Researcher: The binder covers a helical stretch and neighbouring strands on a bacterial cyclic nucleotide-binding domain-containing protein.

The target is: MGQERDLLRETDIFRNLTEDQIRKILKISRQVTFAEGEVIMREGEDGDTLYIILEGTVEVVKSLVRGDMDEEENRKNKVFTRLDASGHAVFGEIALLETMQRTATIKTVTKCRFYEIKKDDFLNLAETDHELGFRILLNLARIVSARLRKANEDTIKLTTALSIILRES

The starting minibinder, 87 residues long, is: GLEQDKKMLIILLREFAKFVPPKVRKLLSRVIKQIQEIKDEKQLPKFLRIVRKLLKAFENLHDTPDLGYNFMKQELIDFMKEVLANN

Predicted complex (target, then binder):
């Protein structure tokens, strides 16, 4: 119980919230449990929910080849990685602002526990507690600003390298 | 060997292309075509030069909150390192 509050406080979106503000976030949160082998998010589906891993292990699944030939080779090309509470604690924090298409499938490898926060529940809380809403939206604005800068830098790095490869051939 | 490494690299690059802006995606498609045209073992040095340049670029990309992007980036880095280590 106290460890779960500490996990929330260490999450970038909830950074610098008071104890009372954290309790309000927990109050609109649902603890959800998924059995082993369950799908939490499907690639391509819209999502309006933030998930925070409390316990267990999930795997991130992507389909590498979509030739639609239904060949065994296509199935063998799926790529997997695994995440737990100690690594990446949060999925879908931007979903608090807008519905977005999921870019990967997330499936449980063990029994898992999560906090689940829905966009509308957060927005309702922010409308009734403006200081909490402002704090979280400020945190989100800083996160989005940094992401935009990094994305622009990465675009330049990629276009430069790819152009050099094309020129030298 | 070369053909297996080519096929895997192309698969990984096509998956990564889904996460980048159209301008980058167009350049990636052209690089993928150059990789596809490498068919002779005598062209292994050309293939490895492309891999080295791609690896250098990918190692310098940021992590993002997009789990798919991060995953594909790291898979590409790991695979390209393996290709270079084996050649």
């Amino acid at each position: 119980m106290g460890q779960e509050r500490d996990l929330l406080r260490e999450t970038d979106i909830f950074r610098n919230l008071t104890e009372d503000q954290i309790r309000k976030i927990l109050k609109i949160s649902r603890q959800v449990t998924f059995a082993e082998g369950e799908v939490i998010m499907r690639e391509g589906e819209d999502g309006d929910t933030l998930y925070i891993i409390l316990e267990g292990t999930v795997e991130v699944v992507k389909s590498l080849v979509r030739g639609d030939m239904d060949e065994e080779e296509n199935r063998k090309n799926k790529v997997f990685t695994r995440l737990d509470a100690s690594g990446h604690a949060v999925f879908g924090e931007i979903a608090l602002l807008e519905t977005m298409q999921r870019t990967a499938t997330i499936k449980t490898v063990t029994k898992c526990r999560f906090y689940e926060i829905k966009k509308d529940d957060f927005l309702n809380l922010a409308e009734t507690d403006h200081e909490l809403g402002f704090r979280i939206l400020l945190n989100l604005a800083r996160i989005v600003s940094a992401r935009l800068r990094k994305a622009n830098e990465d675009t330049i790095k990629l276009t430069t390298a790819l152009s050099i490869i094309l020129r030298e051939s | 060997g070369l053909e297996q490494d080519k096929k895997m690299l192309i698969i990984l690059l096509r998956e990564f292309a889904k996460f980048v802006p159209p301008k980058v995606r167009k350049l990636l498609s052209r690089v993928i075509k150059q990789i596809q045209e490498i068919k002779d073992e005598k062209q292994l040095p050309k293939f490895l030069r492309i891999v080295r340049k791609l690896l250098k670029a990918f190692e310098n990309l940021h992590d993002t909150p997009d789990l798919g992007y991060n995953f594909m980036k790291q898979e590409l880095i790991d695979f390209m390192k393996e290709v270079l280590a084996n050649n």

Modeller: All structures and outcomes here are computed, with no experimental test of binding. Each candidate carries mutations in the binder and is compared with the reference, the best design so far.

Researcher: F71, in binder helix 4, rests on the target's strand residues V79, F80 and T81. Before I order F71H, does it hurt predicted binding?

Modeller: No, it's essentially neutral. Histidine keeps those contacts and hydrogen-bonds to T81 and the V79 backbone, but binder Y69 loses its bond to target D154. The changes may offset each other.

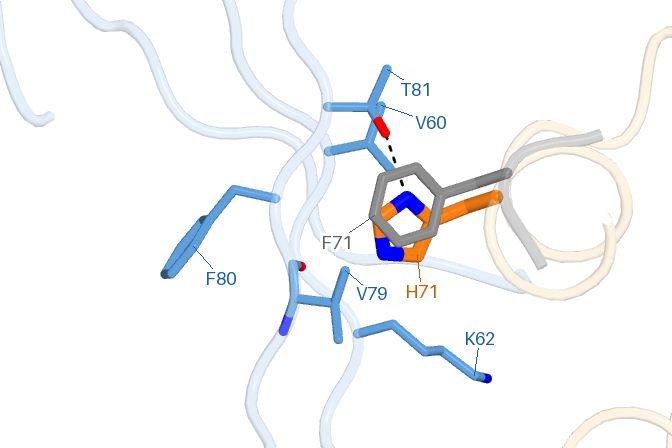
F71H beside target V79, F80 and T81, with the old side chain gray, the new one orange and target residues blue. These views use one predicted model apiece and draw its polar contacts as dashes; only those that persist from model to model count as bonds in the text.

Researcher: In helices 1 to 3, F16 touches target L158, L27 touches T159 and L162, V31 touches L162, I165 and L166, and L54 touches I165. Do F16N, L27Y, V31A and L54Y together hurt binding?

Modeller: Yes, predicted binding suffers badly. Both tyrosines make contact, but N16 loses the target and A31 only grazes L166. The fit against this hydrophobic face probably loosens, though no single mutation can be blamed.

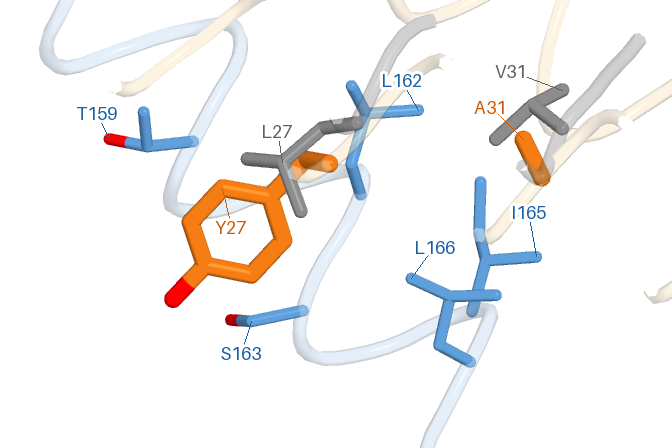
L27Y and V31A beside target T159, L162, S163, I165 and L166.

Researcher: V24 in helix 2 meets target L158, K46 and L54 in helix 3 brush S169 and contact I165 respectively, and E75 in helix 4 meets V79. Would V24I, K46L, L54I and E75D give me a better binder?

Modeller: No, a predicted equivalent. The isoleucines preserve the hydrophobic packing, I24 adds T159, and D75 forms a salt bridge with target K78. L46 has no lasting contact, and binder H62 and Y69 each lose a hydrogen bond, perhaps cancelling the gains.

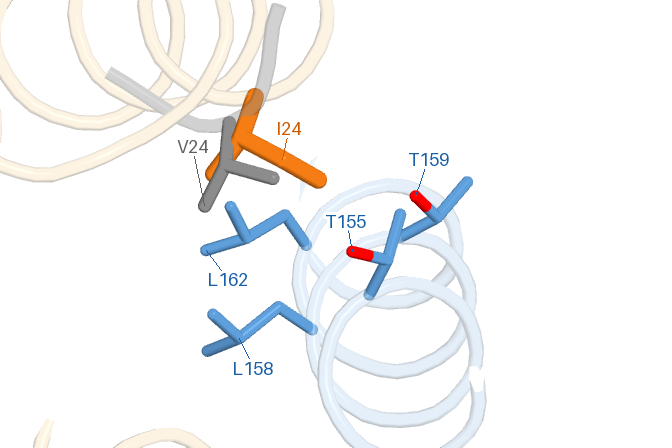
V24I beside target T155, L158, T159 and L162.

Researcher: K18 in helix 1 has no stable partner, V24 and V31 lie on the target's hydrophobic helical face, and M72 in helix 4 touches target L64. Before I order K18N, V24E, V31N and M72Y together, do they hurt?

Modeller: Yes, the prediction is far worse, with no reliable placement of the binder to read contacts from. Putting charged or polar groups where the valines meet leucines is a plausible cause, but isn't isolated.

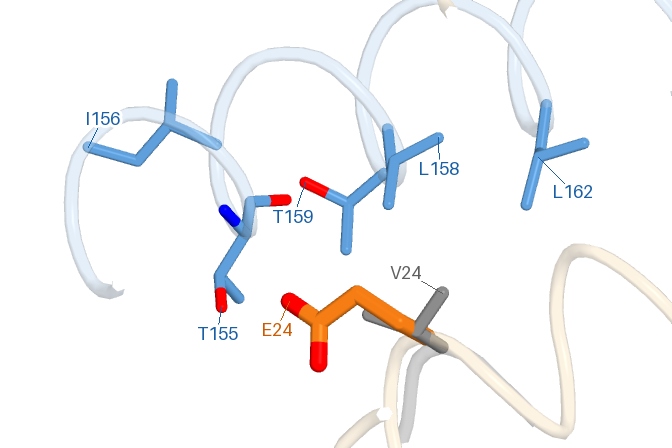
V24E, laid onto the reference's pose, beside target T155, L158, T159 and L162.

Researcher: Q34 in helix 2 contacts target L166 and hydrogen-bonds to S169. Does Q34K hurt binding?

Modeller: No, predicted binding is essentially unchanged. Lysine only skims I165, L166 and S169, so that hydrogen bond seems dispensable.

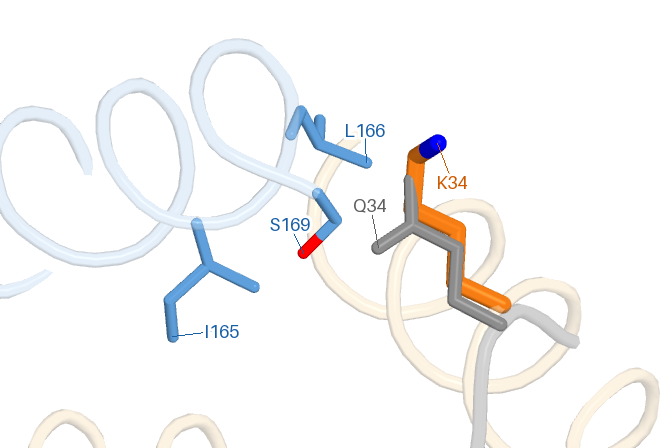
Q34K beside target I165, L166 and S169.

Researcher: Back to M72, against target L64. Would M72Y alone give me a better binder?

Modeller: Yes, a better one by prediction, and it becomes the reference. Tyrosine still contacts L64. Elsewhere, binder K23 reaches target T159, while binder F19 and D66 leave T103. That suggests a shift in seating, but the contacts don't explain the gain.

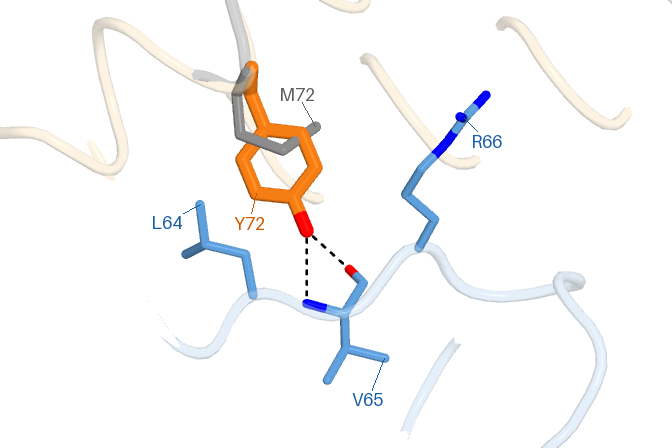
M72Y beside target L64, V65 and R66, with the old binder laid onto the new pose.

Researcher: L67 in helix 4 now sits against target V60 and A104. Before L67F goes on the order sheet, does it hurt?

Modeller: No, it's actually predicted to help, and it joins M72Y in the reference. Phenylalanine keeps V60 and trades A104 for F80, T81 and L83. The larger ring probably fills this mostly hydrophobic strand surface better.

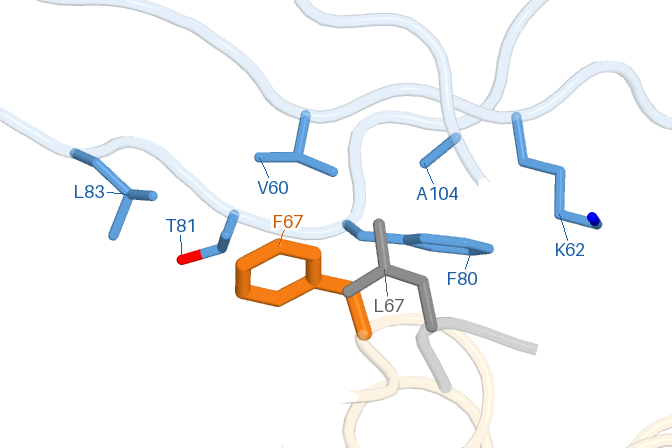
L67F beside target V60, F80, T81, L83 and A104.

Researcher: F19 in helix 1 grazes target K62, K46 grazes S169, loop residue P65 touches R147, and E75 now has no regular partner. Do F19H, K46Q, P65D and E75D hurt binding?

Modeller: No, the prediction hardly moves. D65 forms a salt bridge with R147, while the other three hold no contact. That charge pair brings no net gain in this company.

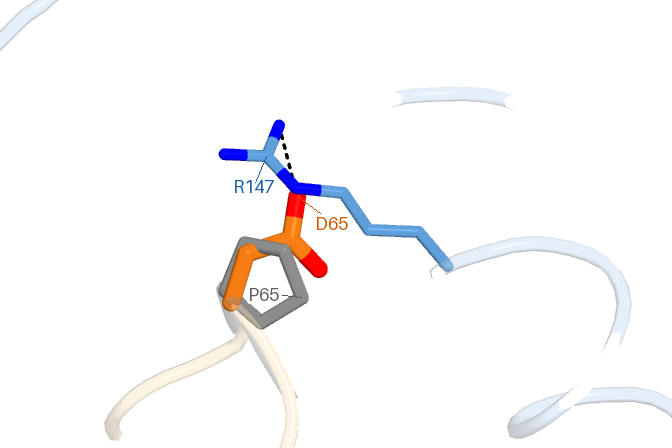
P65D beside target R147.

Researcher: N60 in helix 3 leans on target K157 and hydrogen-bonds to it through the backbone. Would N60A give me a better binder?

Modeller: No, an equivalent one in the model. Alanine retains both interactions, presumably because neither needs asparagine's side-chain amide.

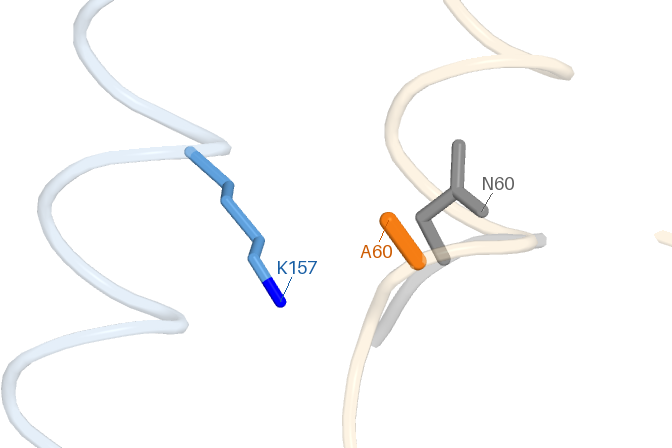
N60A beside target K157.

Researcher: E3 in helix 1 makes no persistent target contact. Before I order E3Q, does it hurt?

Modeller: No, it's predicted to be neutral. Glutamine stays clear of the target too, so the lost charge probably matters little.

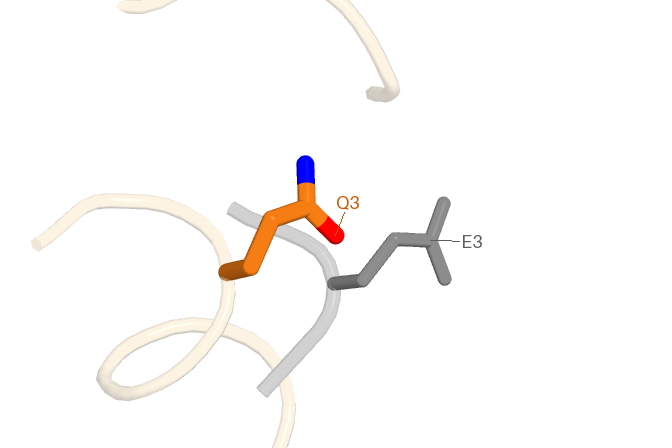
E3Q, with no target residue close enough to draw.

Researcher: Q34 meets target L166 and S169, N60 meets K157, P65 meets R147, and F71 now lies on K78 and F80. Do Q34E, N60A, P65E and F71Y hurt binding?

Modeller: No, they help in the prediction, and all four enter the reference. E65 forms a salt bridge with R147, E34 keeps only its packing on S169, and A60 and Y71 preserve their contacts. The charge pair may contribute, but D65 made one without a net gain, so the credit stays with the group.

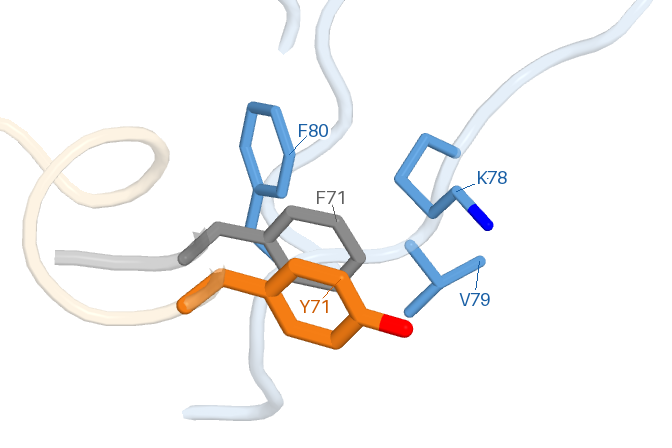
F71Y beside target K78, V79 and F80.

Researcher: F16 in helix 1 rests on target L158. Would F16D give me a better binder?

Modeller: No, it's predicted to be worse. Aspartate loses L158, and binder Y69 loses its hydrogen bond to target D154. Like asparagine earlier, it is probably too short and polar to cover a leucine.

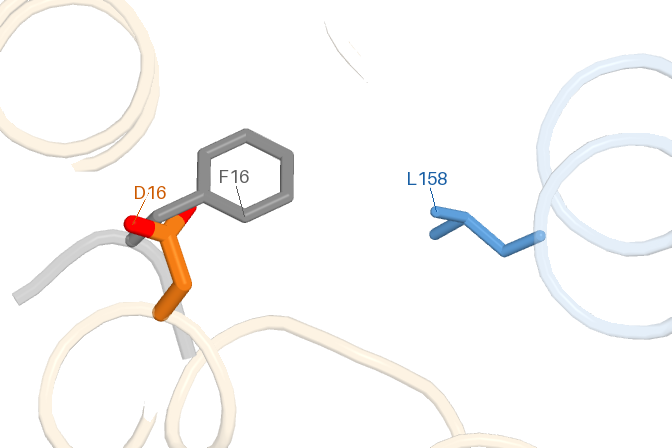
F16D beside target L158.

Researcher: K23 in helix 2 brushes target T159, loop residue L61 nestles against D154, K157 and L158, E65 pairs with R147, and Y72 now skims K78 and F80. Before I order K23V, L61Y, E65Q and Y72W, do they hurt?

Modeller: Yes, predicted binding drops sharply. V23 still brushes T159 and W72 reaches L64, but Y61 only grazes D154, Q65 loses the salt bridge, and binder H62 stops packing on D154. A disturbed loop is a likely cause, though these mutations aren't separated.

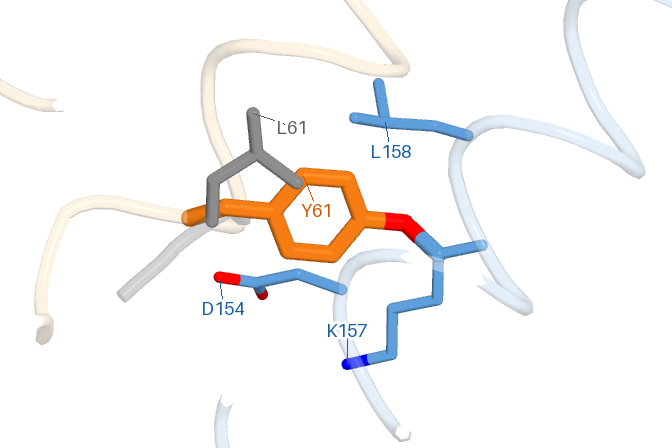
L61Y beside target D154, K157 and L158.

Researcher: Take L61 alone, against those same three residues. Does L61H hurt binding?

Modeller: Yes, severely, by prediction. Histidine holds none of those contacts, and binder V24 loses target T155. Together with the tyrosine result, this suggests the site suits leucine's branched, nonpolar shape better than a ring bearing polar atoms.

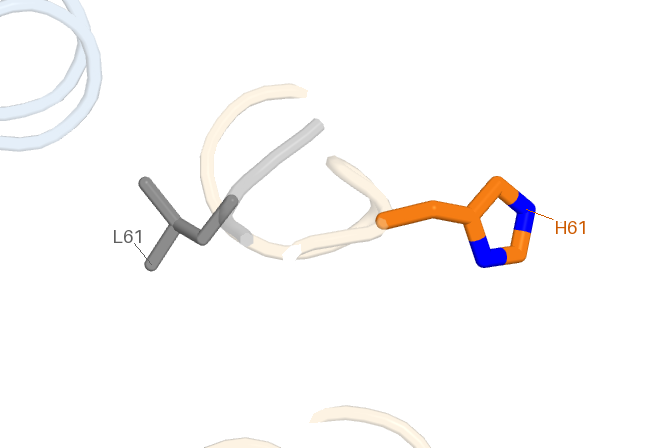
L61H, with the old binder laid onto the new pose and no target residue close enough to draw.

Researcher: K18 lacks a partner. In helix 3, I50 touches target I165, F58 touches L158 and A60 meets K157. Would K18E, I50L, F58I and A60Q give me a better binder?

Modeller: No, a predicted equivalent. E18 remains free, L50 keeps I165, and Q60 keeps the backbone bond without the packing. I58 only brushes L158, and binder K53 loses target I164. These small losses appear tolerable.

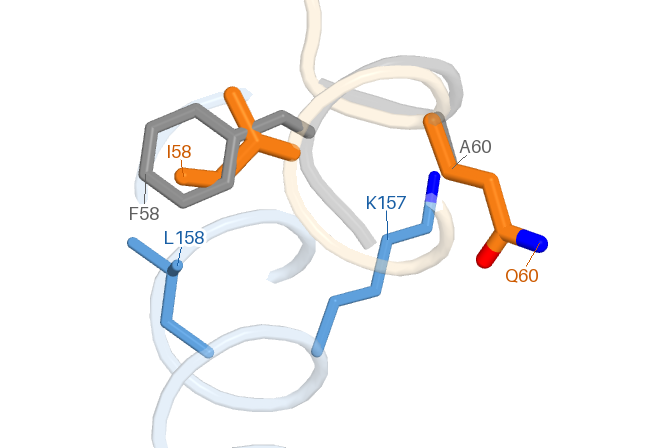
A60Q and F58I beside target K157 and L158.

Researcher: Which design comes out best overall?

Modeller: The one carrying Q34E, N60A, P65E, L67F, F71Y and M72Y. It is predicted to bind far better than the start, with a confidently modelled interface.

Its sequence is: GLEQDKKMLIILLREFAKFVPPKVRKLLSRVIKEIQEIKDEKQLPKFLRIVRKLLKAFEALHDTEDFGYNYYKQELIDFMKEVLANN

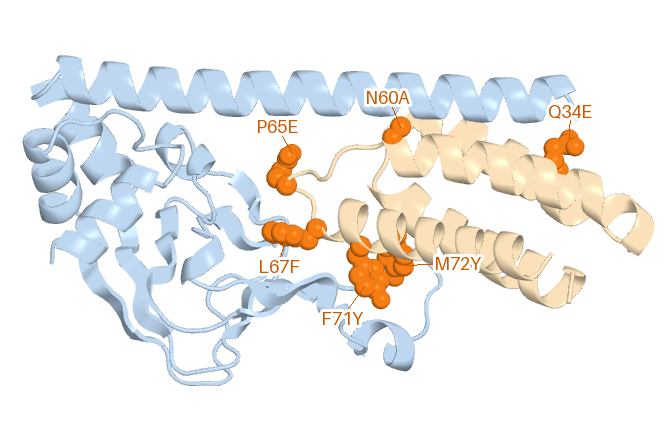
The final complex, with the target pale blue, the binder pale orange and side chains that differ from the start as orange spheres.

Researcher: So what does this target want from a binder?

Modeller: The predictions favor hydrophobic cover for the target's L158, L162, I165 and L166, supplied by binder positions 16, 24, 27, 28, 31, 50, 54, 58 and 61. Leucine at 61 and phenylalanine at 16 have the most direct support, while conservative swaps at 24, 50, 54 and 58 are tolerated in groups. They also favor phenylalanine at 67 against the strands, and tyrosine over methionine at 72.

Around that core, the best model has binder H62 hydrogen-bonding to target E153 and D154, Y69 to D154, and salt bridges from K53 to target E168 and E65 to target R147, though none is shown to be essential. Positions 3, 34, 60 and 71 accept some variation. The predictions argue against histidine at 61 and aspartate at 16 and, less directly, against tyrosine at 61 or shrinking the hydrophobic core residues or making them polar.